Tuning an antibody Fv against a Bradyrhizobium DUF2188 protein

The starting design was an antibody Fv that sat with loops from both variable domains against its target, a DUF2188 domain-containing protein from Bradyrhizobium. The structures here were computer models of target and binder together, and every binding outcome was a prediction drawn from them, with nothing measured.

The target sequence was: MTNASDAPPPGWLFKVENHEGDPFARYIAARIADVDEATEAVREVVEEKIVTPDRNLNKVEVEGMQPGEVRPYNV

The starting Fv was: VH: EVQLLQSGAELVRPGALVKLSCKASGFDTKKYYIHWVKQRPEQGLEWFGWISFRFLSTIYDPKFQGKASITADTSSNTAYLQLSSLTSEDTAVYYCAGSKIDDDVLDYWGQGTSVTVSS VL: DVLMTQTPLSLPVSLGDQASISCRSSQSLVHEDTPSQLEWYLQKPGQSPKLLIYKVSNRKSGVPDRFSGSGSGTDFTLKISRVEAEDLGVYYCFQNFYAPYTFGGGTKLEIK

Predicted structure:
């Protein structure tokens, strides 16, 4: 649910680990506003890994992504 | 297991256009990206873009925009590289390489396609 | 673009020697607590490149333990503890975090 003061974010950044405390965690960007939907989208592509929301993505960070896209996070 | 088979060598004239292919087998389109890497004769490796099969989205090195067009056909698990307005600077071996979305290493490489632009 | 500078450009060795190859990035590969996205590839003559090391220090399955990677920030090193003939070729470092992704210029490991 959204309201005028809490507009949904353009996307989410996720930490992806093979196990808790994985020093080689990978980060994945999702251009999906709802965190639960974004989490499921990431889980579909990482198979049996730990997926944890990290932070919101801003408009610039999702530029060039398609709506609904997940991709490796890079700058 | 992912395997990448690239199309055969090309001998083309300056100004022409060529389309190269990279067919993936053992490839789950939800999980893998295809990257393209250029290597001019006796030179190093130069990454210039990737494509997501699932989303058909691309990232290009800006130096290759307008020169290279990366596309894919999910029904045949094939990525394509189109090079336009060819010059001698485009003479190179072009590799495709596959990576998983979640570890982003170039784990699988095609055998390379030699493109020779002769005047 | 992140510039990846490798030294030396050519590294002549005798079989059994230790070899050390340096890679320096023009900006830090550490960002928002993400692990460094630094890889090493070997290209043998007439072959496609092959992944050796990923995320600085992780050996790809099947890569002998005489290969090791280390480093952080902007300075990275690949070491080969006892060079064998099958190790000869050109080694490339690669960063895949800042777009466009960039390779180092390569280090040719060759017999003296």
């Amino acid at each position: 649910m959204t309201n005028a003061s809490d507009a949904p974010p353009p996307g989410w950044l996720f930490k992806v680990e093979n196990h808790e405390g994985d020093p080689f965690a990978r980060y994945i960007a999702a251009r999906i506003a709802d965190v639960d939907e974004a989490t499921e989208a990431v889980r579909e592509v990482v198979e049996e890994k730990i997926v944890t929301p990290d932070r919101n993505l801003n408009k610039v960070e999702v530029e060039g992504m398609q709506p609904g896209e997940v991709r490796p996070y890079n700058v | 297991e992912v395997q990448l088979l690239q199309s055969g060598a090309e001998l083309v004239r300056p100004g022409a256009l060529v389309k190269l292919s990279c067919k993936a087998s053992g490839f789950d389109t939800k999980k893998y990206y295809i990257h393209w890497v250029k290597q001019r004769p006796e030179q190093g490796l130069e990454w210039f873009g990737w494509i997501s099969f699932r989303f058909l989205s691309t990232i290009y090195d800006p130096k290759f925009q307008g020169k290279a067009s990366i596309t894919a056909d999910t029904s045949s698990n094939t990525a394509y590289l189109q090079l336009s307005s060819l010059t001698s600077e485009d003479t190179a071996v072009y590799y495709c390489a596959g990576s998983k979305i979640d570890d982003d290493v170039l784990d699988y490489w095609g055998q390379g396609t030699s493109v020779t632009v002769s005047s | 673009d992140v510039l990846m500078t490798q030294t030396p450009l050519s590294l002549p060795v005798s079989l059994g020697d230790q070899a050390s190859i340096s890679c320096r990035s023009s900006q830090s590969l550490v960002h928002e607590d993400t692990p460094s996205q630094l890889e090493w590839y070997l290209q043998k003559p007439g072959q496609s490149p092959k992944l050796l090391i990923y995320k600085v220090s992780n050996r790809k399955s099947g890569v002998p333990d005489r290969f090791s990677g280390s480093g952080s920030g902007t300075d990275f090193t690949l070491k080969i503890s006892r060079v064998e003939a099958e190790d000869l070729g050109v080694y490339y470092c690669f960063q895949n975090f800042y777009a466009p992704y960039t390779f180092g210029g390569g280090t040719k490991l060759e017999i003296k």

With each chain numbered sequentially, the heavy chain lay along the target's Gly68 to Pro72 and formed salt bridges with its Arg26, Glu44, Glu47 and Lys49. The light chain covered the target's Phe24, Ala25 and Tyr27 and held its tail, Tyr73 to Val75.

The first step was light-chain Phe97→Leu, in CDR-L3. The phenylalanine rested on the target's Tyr73 and Val75, with a hydrogen bond between its backbone and that of Val75. Predicted binding was essentially unchanged, and the starting design was kept. Leucine lost Tyr73 but retained both interactions with Val75, suggesting that the ring was dispensable.

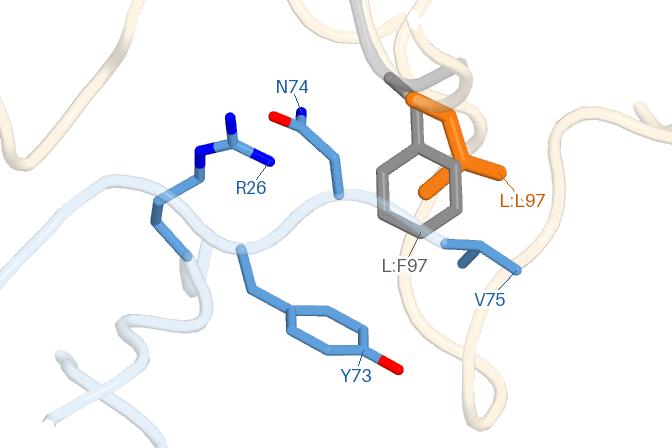
Light-chain Phe97→Leu beside the target's Tyr73, Asn74 and Val75, with the old side chain gray, the new one orange and target residues blue. Each close-up shows one of several predicted models, with close polar atoms joined by dashes; the text follows the consensus of the predictions, so the two can differ.

Next came light-chain Asn58→Leu, in CDR-L2, where asparagine lay against the target's Phe24. This mutation was predicted to stabilize the complex and was carried forward. Leucine met the same ring, and a hydrocarbon side chain probably suited that nonpolar surface better than an amide. Meanwhile the target's Arg26 exchanged its salt bridge with heavy-chain Asp104 for a backbone hydrogen bond with heavy-chain Asp102.

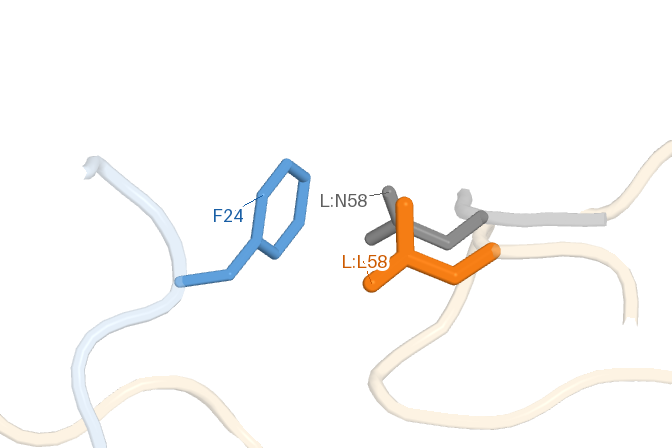
Light-chain Asn58→Leu with the target's Phe24.

Heavy-chain Ser52→Tyr changed a CDR-H2 residue that only grazed the target's Glu69. The model predicted impaired binding, so serine stayed. Tyrosine merely brushed the target's Val45, Glu69 and Val70, and the Arg26 exchange was reversed. The added bulk may have disturbed the fit without finding a surface to rest on.

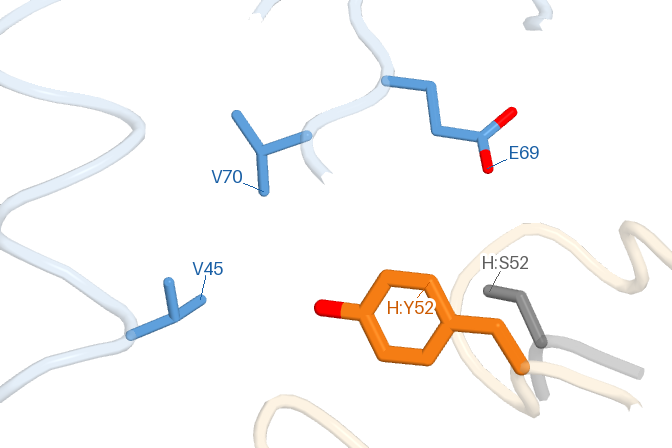
Heavy-chain Ser52→Tyr near the target's Val45, Glu69 and Val70.

The fourth step combined heavy-chain Asp104→Leu with light-chain Glu32→Ile and Tyr101→Phe. The original residues had, respectively, touched the target's Pro72, paired with its Arg55 and hydrogen-bonded to its Asn74. The set was predicted to destabilize the complex and was dropped. Leucine added contact with Arg26 and isoleucine met the target's Tyr27, but both polar links vanished, and heavy-chain Ile101 left the target's Val70 to Pro72. No single mutation could be blamed.

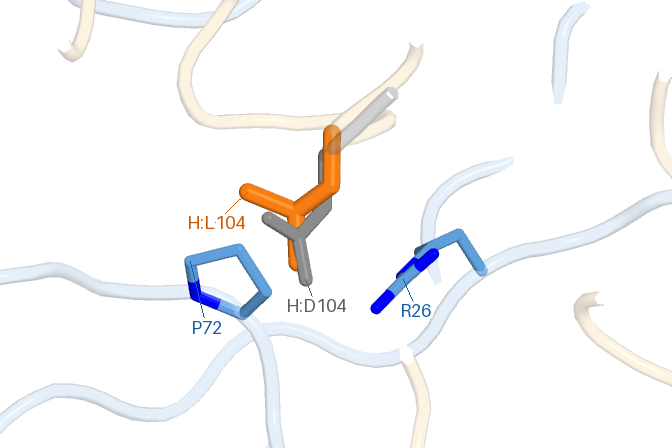
Heavy-chain Asp104→Leu with the target's Arg26 and Pro72.

Heavy-chain Phe55→Trp and Ser99→Ala were then tried with light-chain His31→Tyr. The phenylalanine lay on the target's Gly68 and Glu69, the serine had no lasting contact, and the histidine touched the target's Val75. Together they were predicted to improve binding, giving a new best design so far. Tryptophan spread across the target's Gln66 and Gly68 to Val70, hydrogen-bonding to the Gly68 backbone, while tyrosine met its Tyr27 and Tyr73. Alanine made no steady contact. Broader aromatic packing was a plausible reason, though the credit belonged to the group.

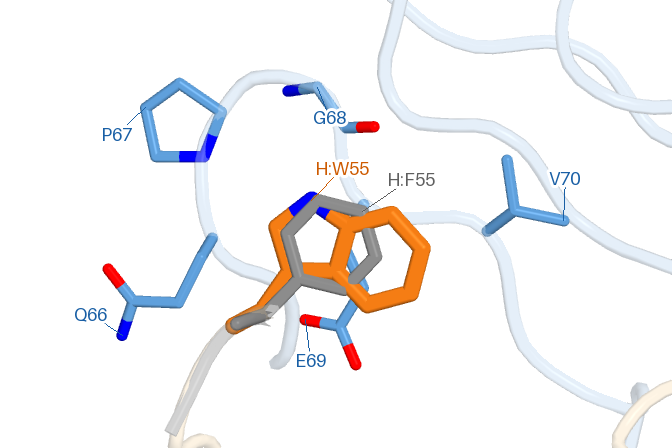
Heavy-chain Phe55→Trp along the target's Gln66 to Val70.

The sixth step made heavy-chain Tyr33→Asp, Trp55→Tyr and Asp102→Val. Tyr33 hydrogen-bonded to the target's Glu69 and Val70 backbone and leaned on its Arg71 and Pro72. Trp55 covered the patch just described, and Asp102 bridged the target's Arg26 and Lys49. Binding was predicted to be impaired, and none was kept. The new aspartate had no steady partner, tyrosine covered only Glu69 and Val70, and valine gained nonpolar contacts at the expense of both salt bridges. Any of these losses might have contributed.

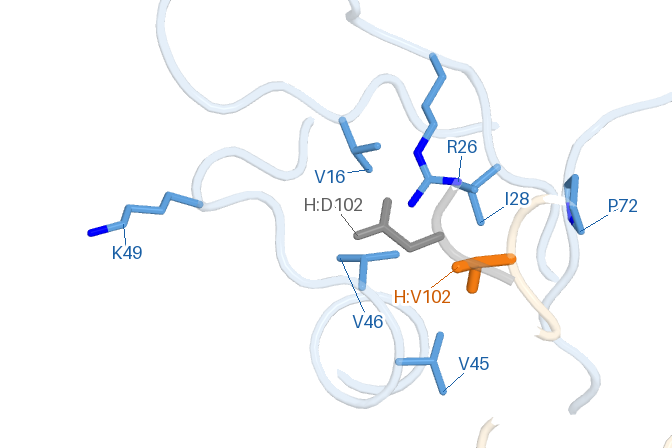
Heavy-chain Asp102→Val among the target's Arg26, Ile28, Val45, Val46 and Lys49.

Heavy-chain Trp55→Lys, by itself, replaced the ring lying across the target's Gln66 and Gly68 to Val70. A destabilized complex was predicted, and tryptophan remained. Lysine touched only Gly68 and Glu69, without the backbone hydrogen bond or a salt bridge. A thin, flexible side chain apparently could not replace a broad ring.

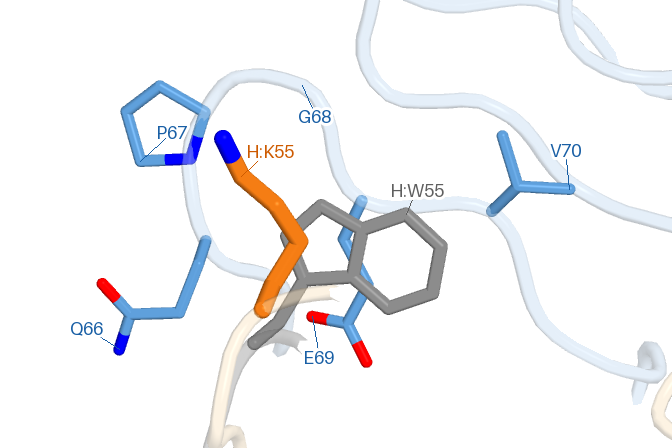
Heavy-chain Trp55→Lys beside the target's Gln66 to Val70.

The next step joined heavy-chain Asp104→Asn, at the target's Pro72, to light-chain Tyr31→Arg, at its Tyr27 and Tyr73, and light-chain Leu58→Phe, at its Phe24. This combination was predicted to impair binding severely and was discarded. Asparagine and phenylalanine kept their predecessors' partners. Arginine lost Tyr73 and paired with the target's Asp54, but also approached its positively charged Arg55. Repulsion and lost packing may have mattered, although arginine was never tested alone.

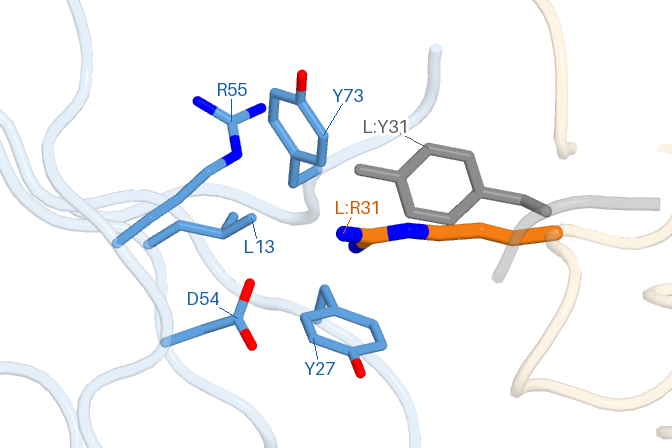
Light-chain Tyr31→Arg near the target's Tyr27, Asp54, Arg55 and Tyr73.

Heavy-chain Asp102→Val then returned on its own. This CDR-H3 aspartate touched the target's Val46 and, besides its two salt bridges, made a backbone hydrogen bond with the target's Arg26. The mutation was predicted to destabilize the complex and was set aside. Valine touched Val46 and the target's Lys49 but made none of the polar links. A negative charge seemed valuable between two basic residues.

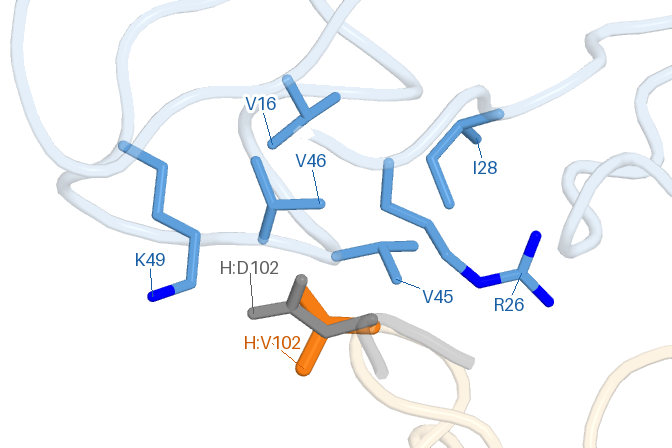
Heavy-chain Asp102→Val with the target's Arg26, Val46 and Lys49.

In the tenth step, heavy-chain Ser57→Trp replaced a CDR-H2 serine that hydrogen-bonded to the target's Glu69. The prediction was a strongly destabilized complex, so serine was retained. Tryptophan reached the target's Gly64 and Gln66 and bonded to the Gly64 backbone, but gave up Glu69. The site probably favored a small polar group over these extra contacts.

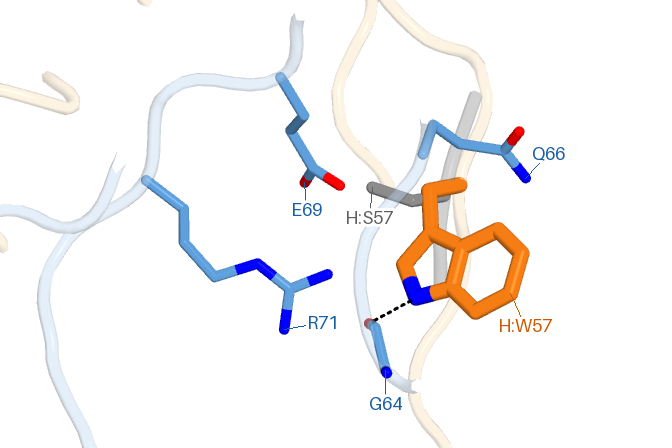
Heavy-chain Ser57→Trp near the target's Gly64, Gln66 and Glu69.

Heavy-chain Asp102→Glu lengthened the acid between the target's Arg26 and Lys49 by one carbon. It was predicted to impair binding and was not adopted. Glutamate kept the Lys49 salt bridge but lost Arg26, and neighboring heavy-chain Ile101 came away from the target's Val70 to Pro72. Length, as well as charge, appeared to matter.

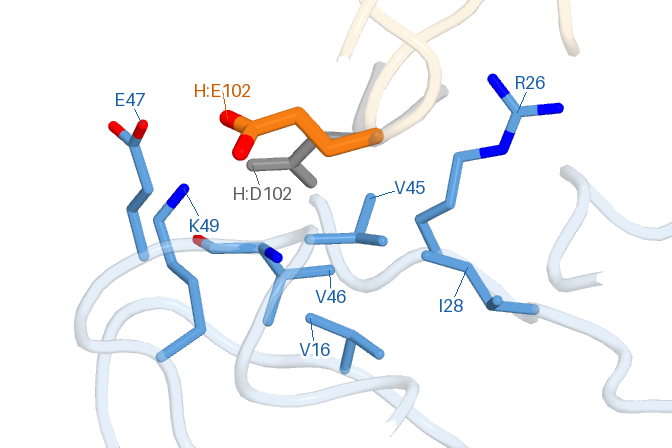
Heavy-chain Asp102→Glu with the target's Arg26, Val46 and Lys49.

Heavy-chain Tyr33→Asn and Trp55→Val followed, along with light-chain Asn96→His. The two aromatics together covered the target's Gln66 and Gly68 to Pro72, while Asn96 scarcely reached its Asn74. The trio was predicted to destabilize the complex and was left behind. The new asparagine only skimmed Pro72, valine touched just Glu69, and histidine stayed marginal. Shrinking both rings together likely removed too much packing and hydrogen bonding.

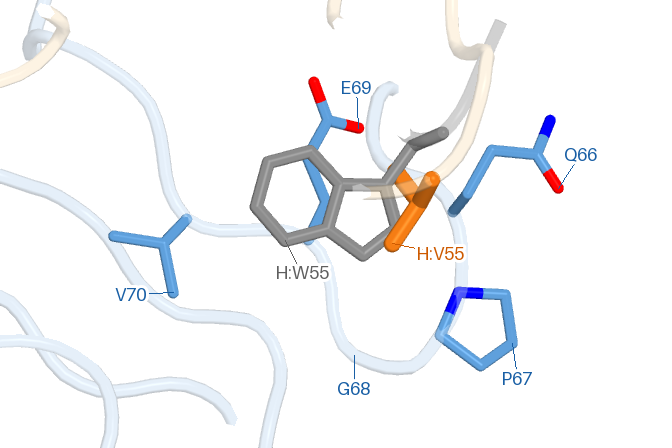
Heavy-chain Trp55→Val beside the target's Gln66 to Val70.

Heavy-chain Trp50→Asp altered a CDR-H2 residue resting on the target's Arg71. Predicted binding hardly moved, and the best design so far stood. Aspartate made only glancing contact with the arginine and no salt bridge, while heavy-chain Ile59 came to rest against it, perhaps compensating for the ring.

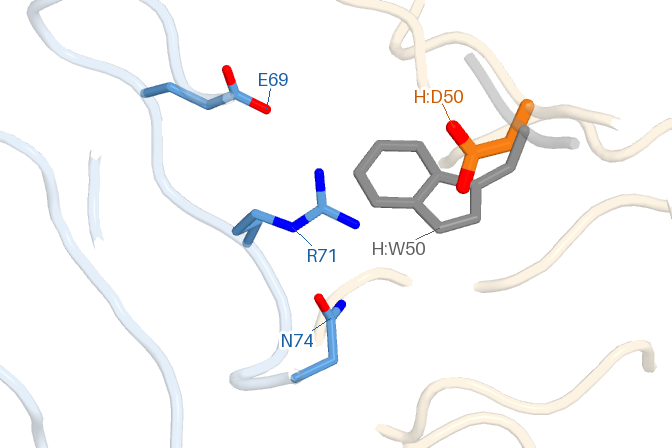
Heavy-chain Trp50→Asp near the target's Arg71.

The fourteenth step brought together heavy-chain Ser57→Arg and light-chain Tyr31→Leu and Tyr101→Leu. The serine bonded to the target's Glu69, Tyr31 lay on its Tyr27 and Tyr73, and Tyr101 bonded to its Asn74. Binding was predicted to be greatly impaired, and the variant was dropped. It could not be placed reliably on the target, so no contacts were available to explain the result.

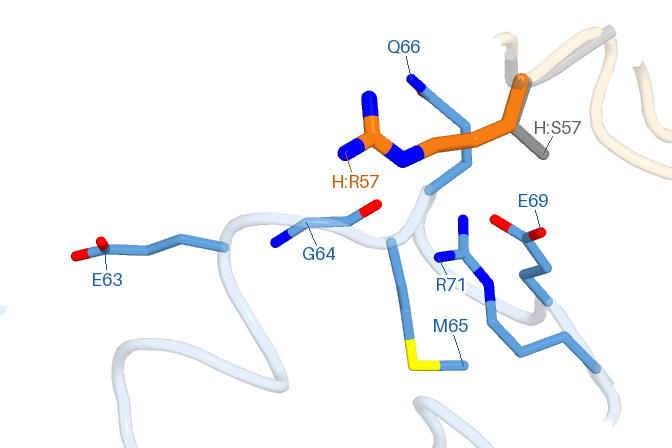
Heavy-chain Ser57→Arg near the target's Gln66, Glu69 and Arg71, with the variant laid onto the earlier design's pose.

Heavy-chain Arg54→Pro was then combined with light-chain Phe97→Tyr and Tyr101→Leu. The arginine paired with the target's Glu44, the phenylalanine lay along its Tyr73 to Val75, and the tyrosine bonded to its Asn74. Predicted stability stayed about level, and nothing was carried forward. Proline and leucine made no lasting contacts, while Tyr97 held only Val75. Heavy-chain Lys31 switched from the target's Glu47 to Glu44, and new hydrogen bonds elsewhere may have offset the losses.

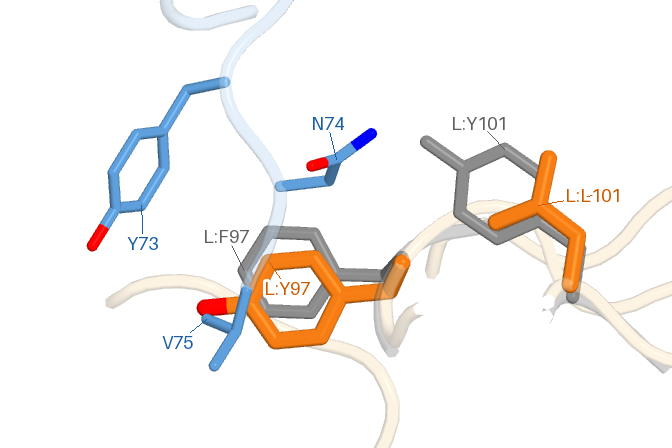
Light-chain Phe97→Tyr and Tyr101→Leu with the target's Tyr73, Asn74 and Val75.

The sixteenth step made heavy-chain Tyr33→Leu and light-chain Gln37→Glu and Lys60→Ala. The tyrosine engaged the target's Glu69 to Pro72, the glutamine brushed its Tyr73, and the lysine had no steady partner. These mutations were predicted to stabilize the complex and became part of the best design so far. Leucine kept only Pro72, glutamate grazed the target's Arg26, and alanine stayed out of steady contact. The direct contacts did not explain the gain. Light-chain Lys55 no longer sat close to Arg26, however, so a less positive light chain may have eased repulsion.

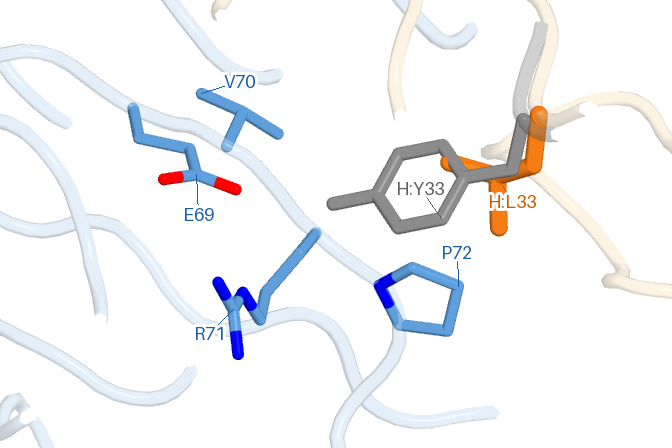
Heavy-chain Tyr33→Leu beside the target's Glu69 to Pro72.

Heavy-chain Arg54→Lys and Ser57→Phe were tried with light-chain Leu58→Ile, at residues that engaged the target's Glu44, Glu69 and Phe24, respectively. The complex was predicted to be sharply destabilized, and the set was discarded. Lysine lost the salt bridge, phenylalanine lay on the target's Gln66 and Glu69 without the hydrogen bond, and isoleucine kept Phe24. Heavy-chain Trp55 also lost Gln66. Bulk at position 57 was a likely contributor, since tryptophan alone had fared similarly there.

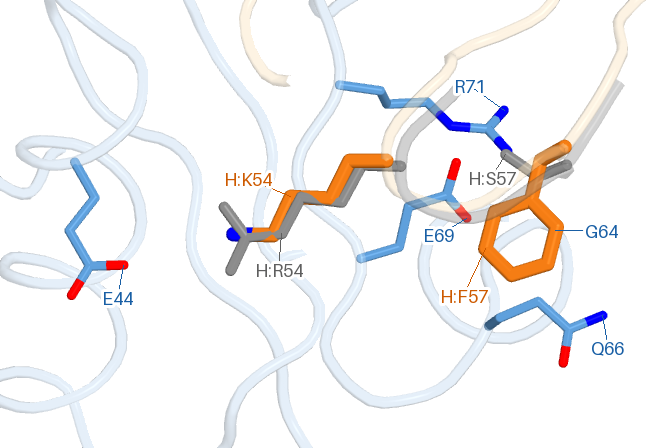
Heavy-chain Ser57→Phe and Arg54→Lys with the target's Glu44, Gln66 and Glu69.

The best design overall came from the sixteenth step and was predicted, with a confidently modeled interface, to bind far better than the start. It carried heavy-chain Tyr33→Leu, Phe55→Trp and Ser99→Ala, and light-chain His31→Tyr, Gln37→Glu, Asn58→Leu and Lys60→Ala.

Its sequence was: VH: EVQLLQSGAELVRPGALVKLSCKASGFDTKKYLIHWVKQRPEQGLEWFGWISFRWLSTIYDPKFQGKASITADTSSNTAYLQLSSLTSEDTAVYYCAGAKIDDDVLDYWGQGTSVTVSS VL: DVLMTQTPLSLPVSLGDQASISCRSSQSLVYEDTPSELEWYLQKPGQSPKLLIYKVSLRASGVPDRFSGSGSGTDFTLKISRVEAEDLGVYYCFQNFYAPYTFGGGTKLEIK

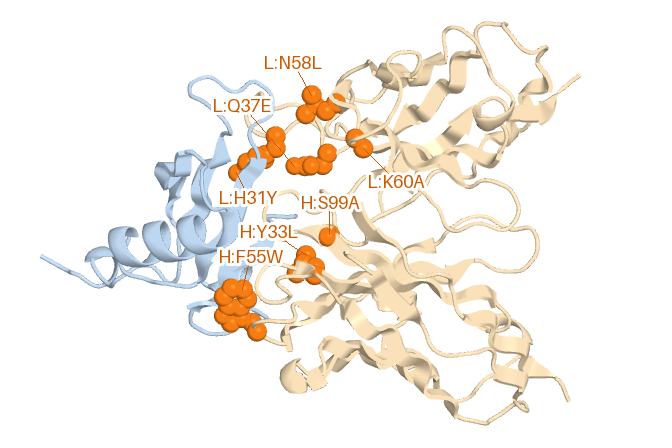
The whole final complex, with the target pale blue, the binder pale orange and the side chains that differ from the start as orange spheres.

For this target, the predictions most clearly favored a short acid at heavy-chain 102 between the target's Arg26 and Lys49, tryptophan at heavy-chain 55 across its Gln66 to Val70, a small hydrogen-bonding serine at heavy-chain 57 for its Glu69, and leucine at light-chain 58 against its Phe24. Tyrosine at light-chain 31, on the target's Tyr27 and Tyr73, and leucine at heavy-chain 33, on its Pro72, were supported only within groups. Heavy-chain Ile101 on the target's Val70 to Pro72 and the CDR-L3 backbone bonds to its Val75 rounded out the interface, while heavy-chain 50 and light-chain 97 tolerated the substitutions tried. The predictions argued against bulk at heavy-chain 52 or 57, smaller side chains at heavy-chain 55, and lengthening or neutralizing the acid at heavy-chain 102.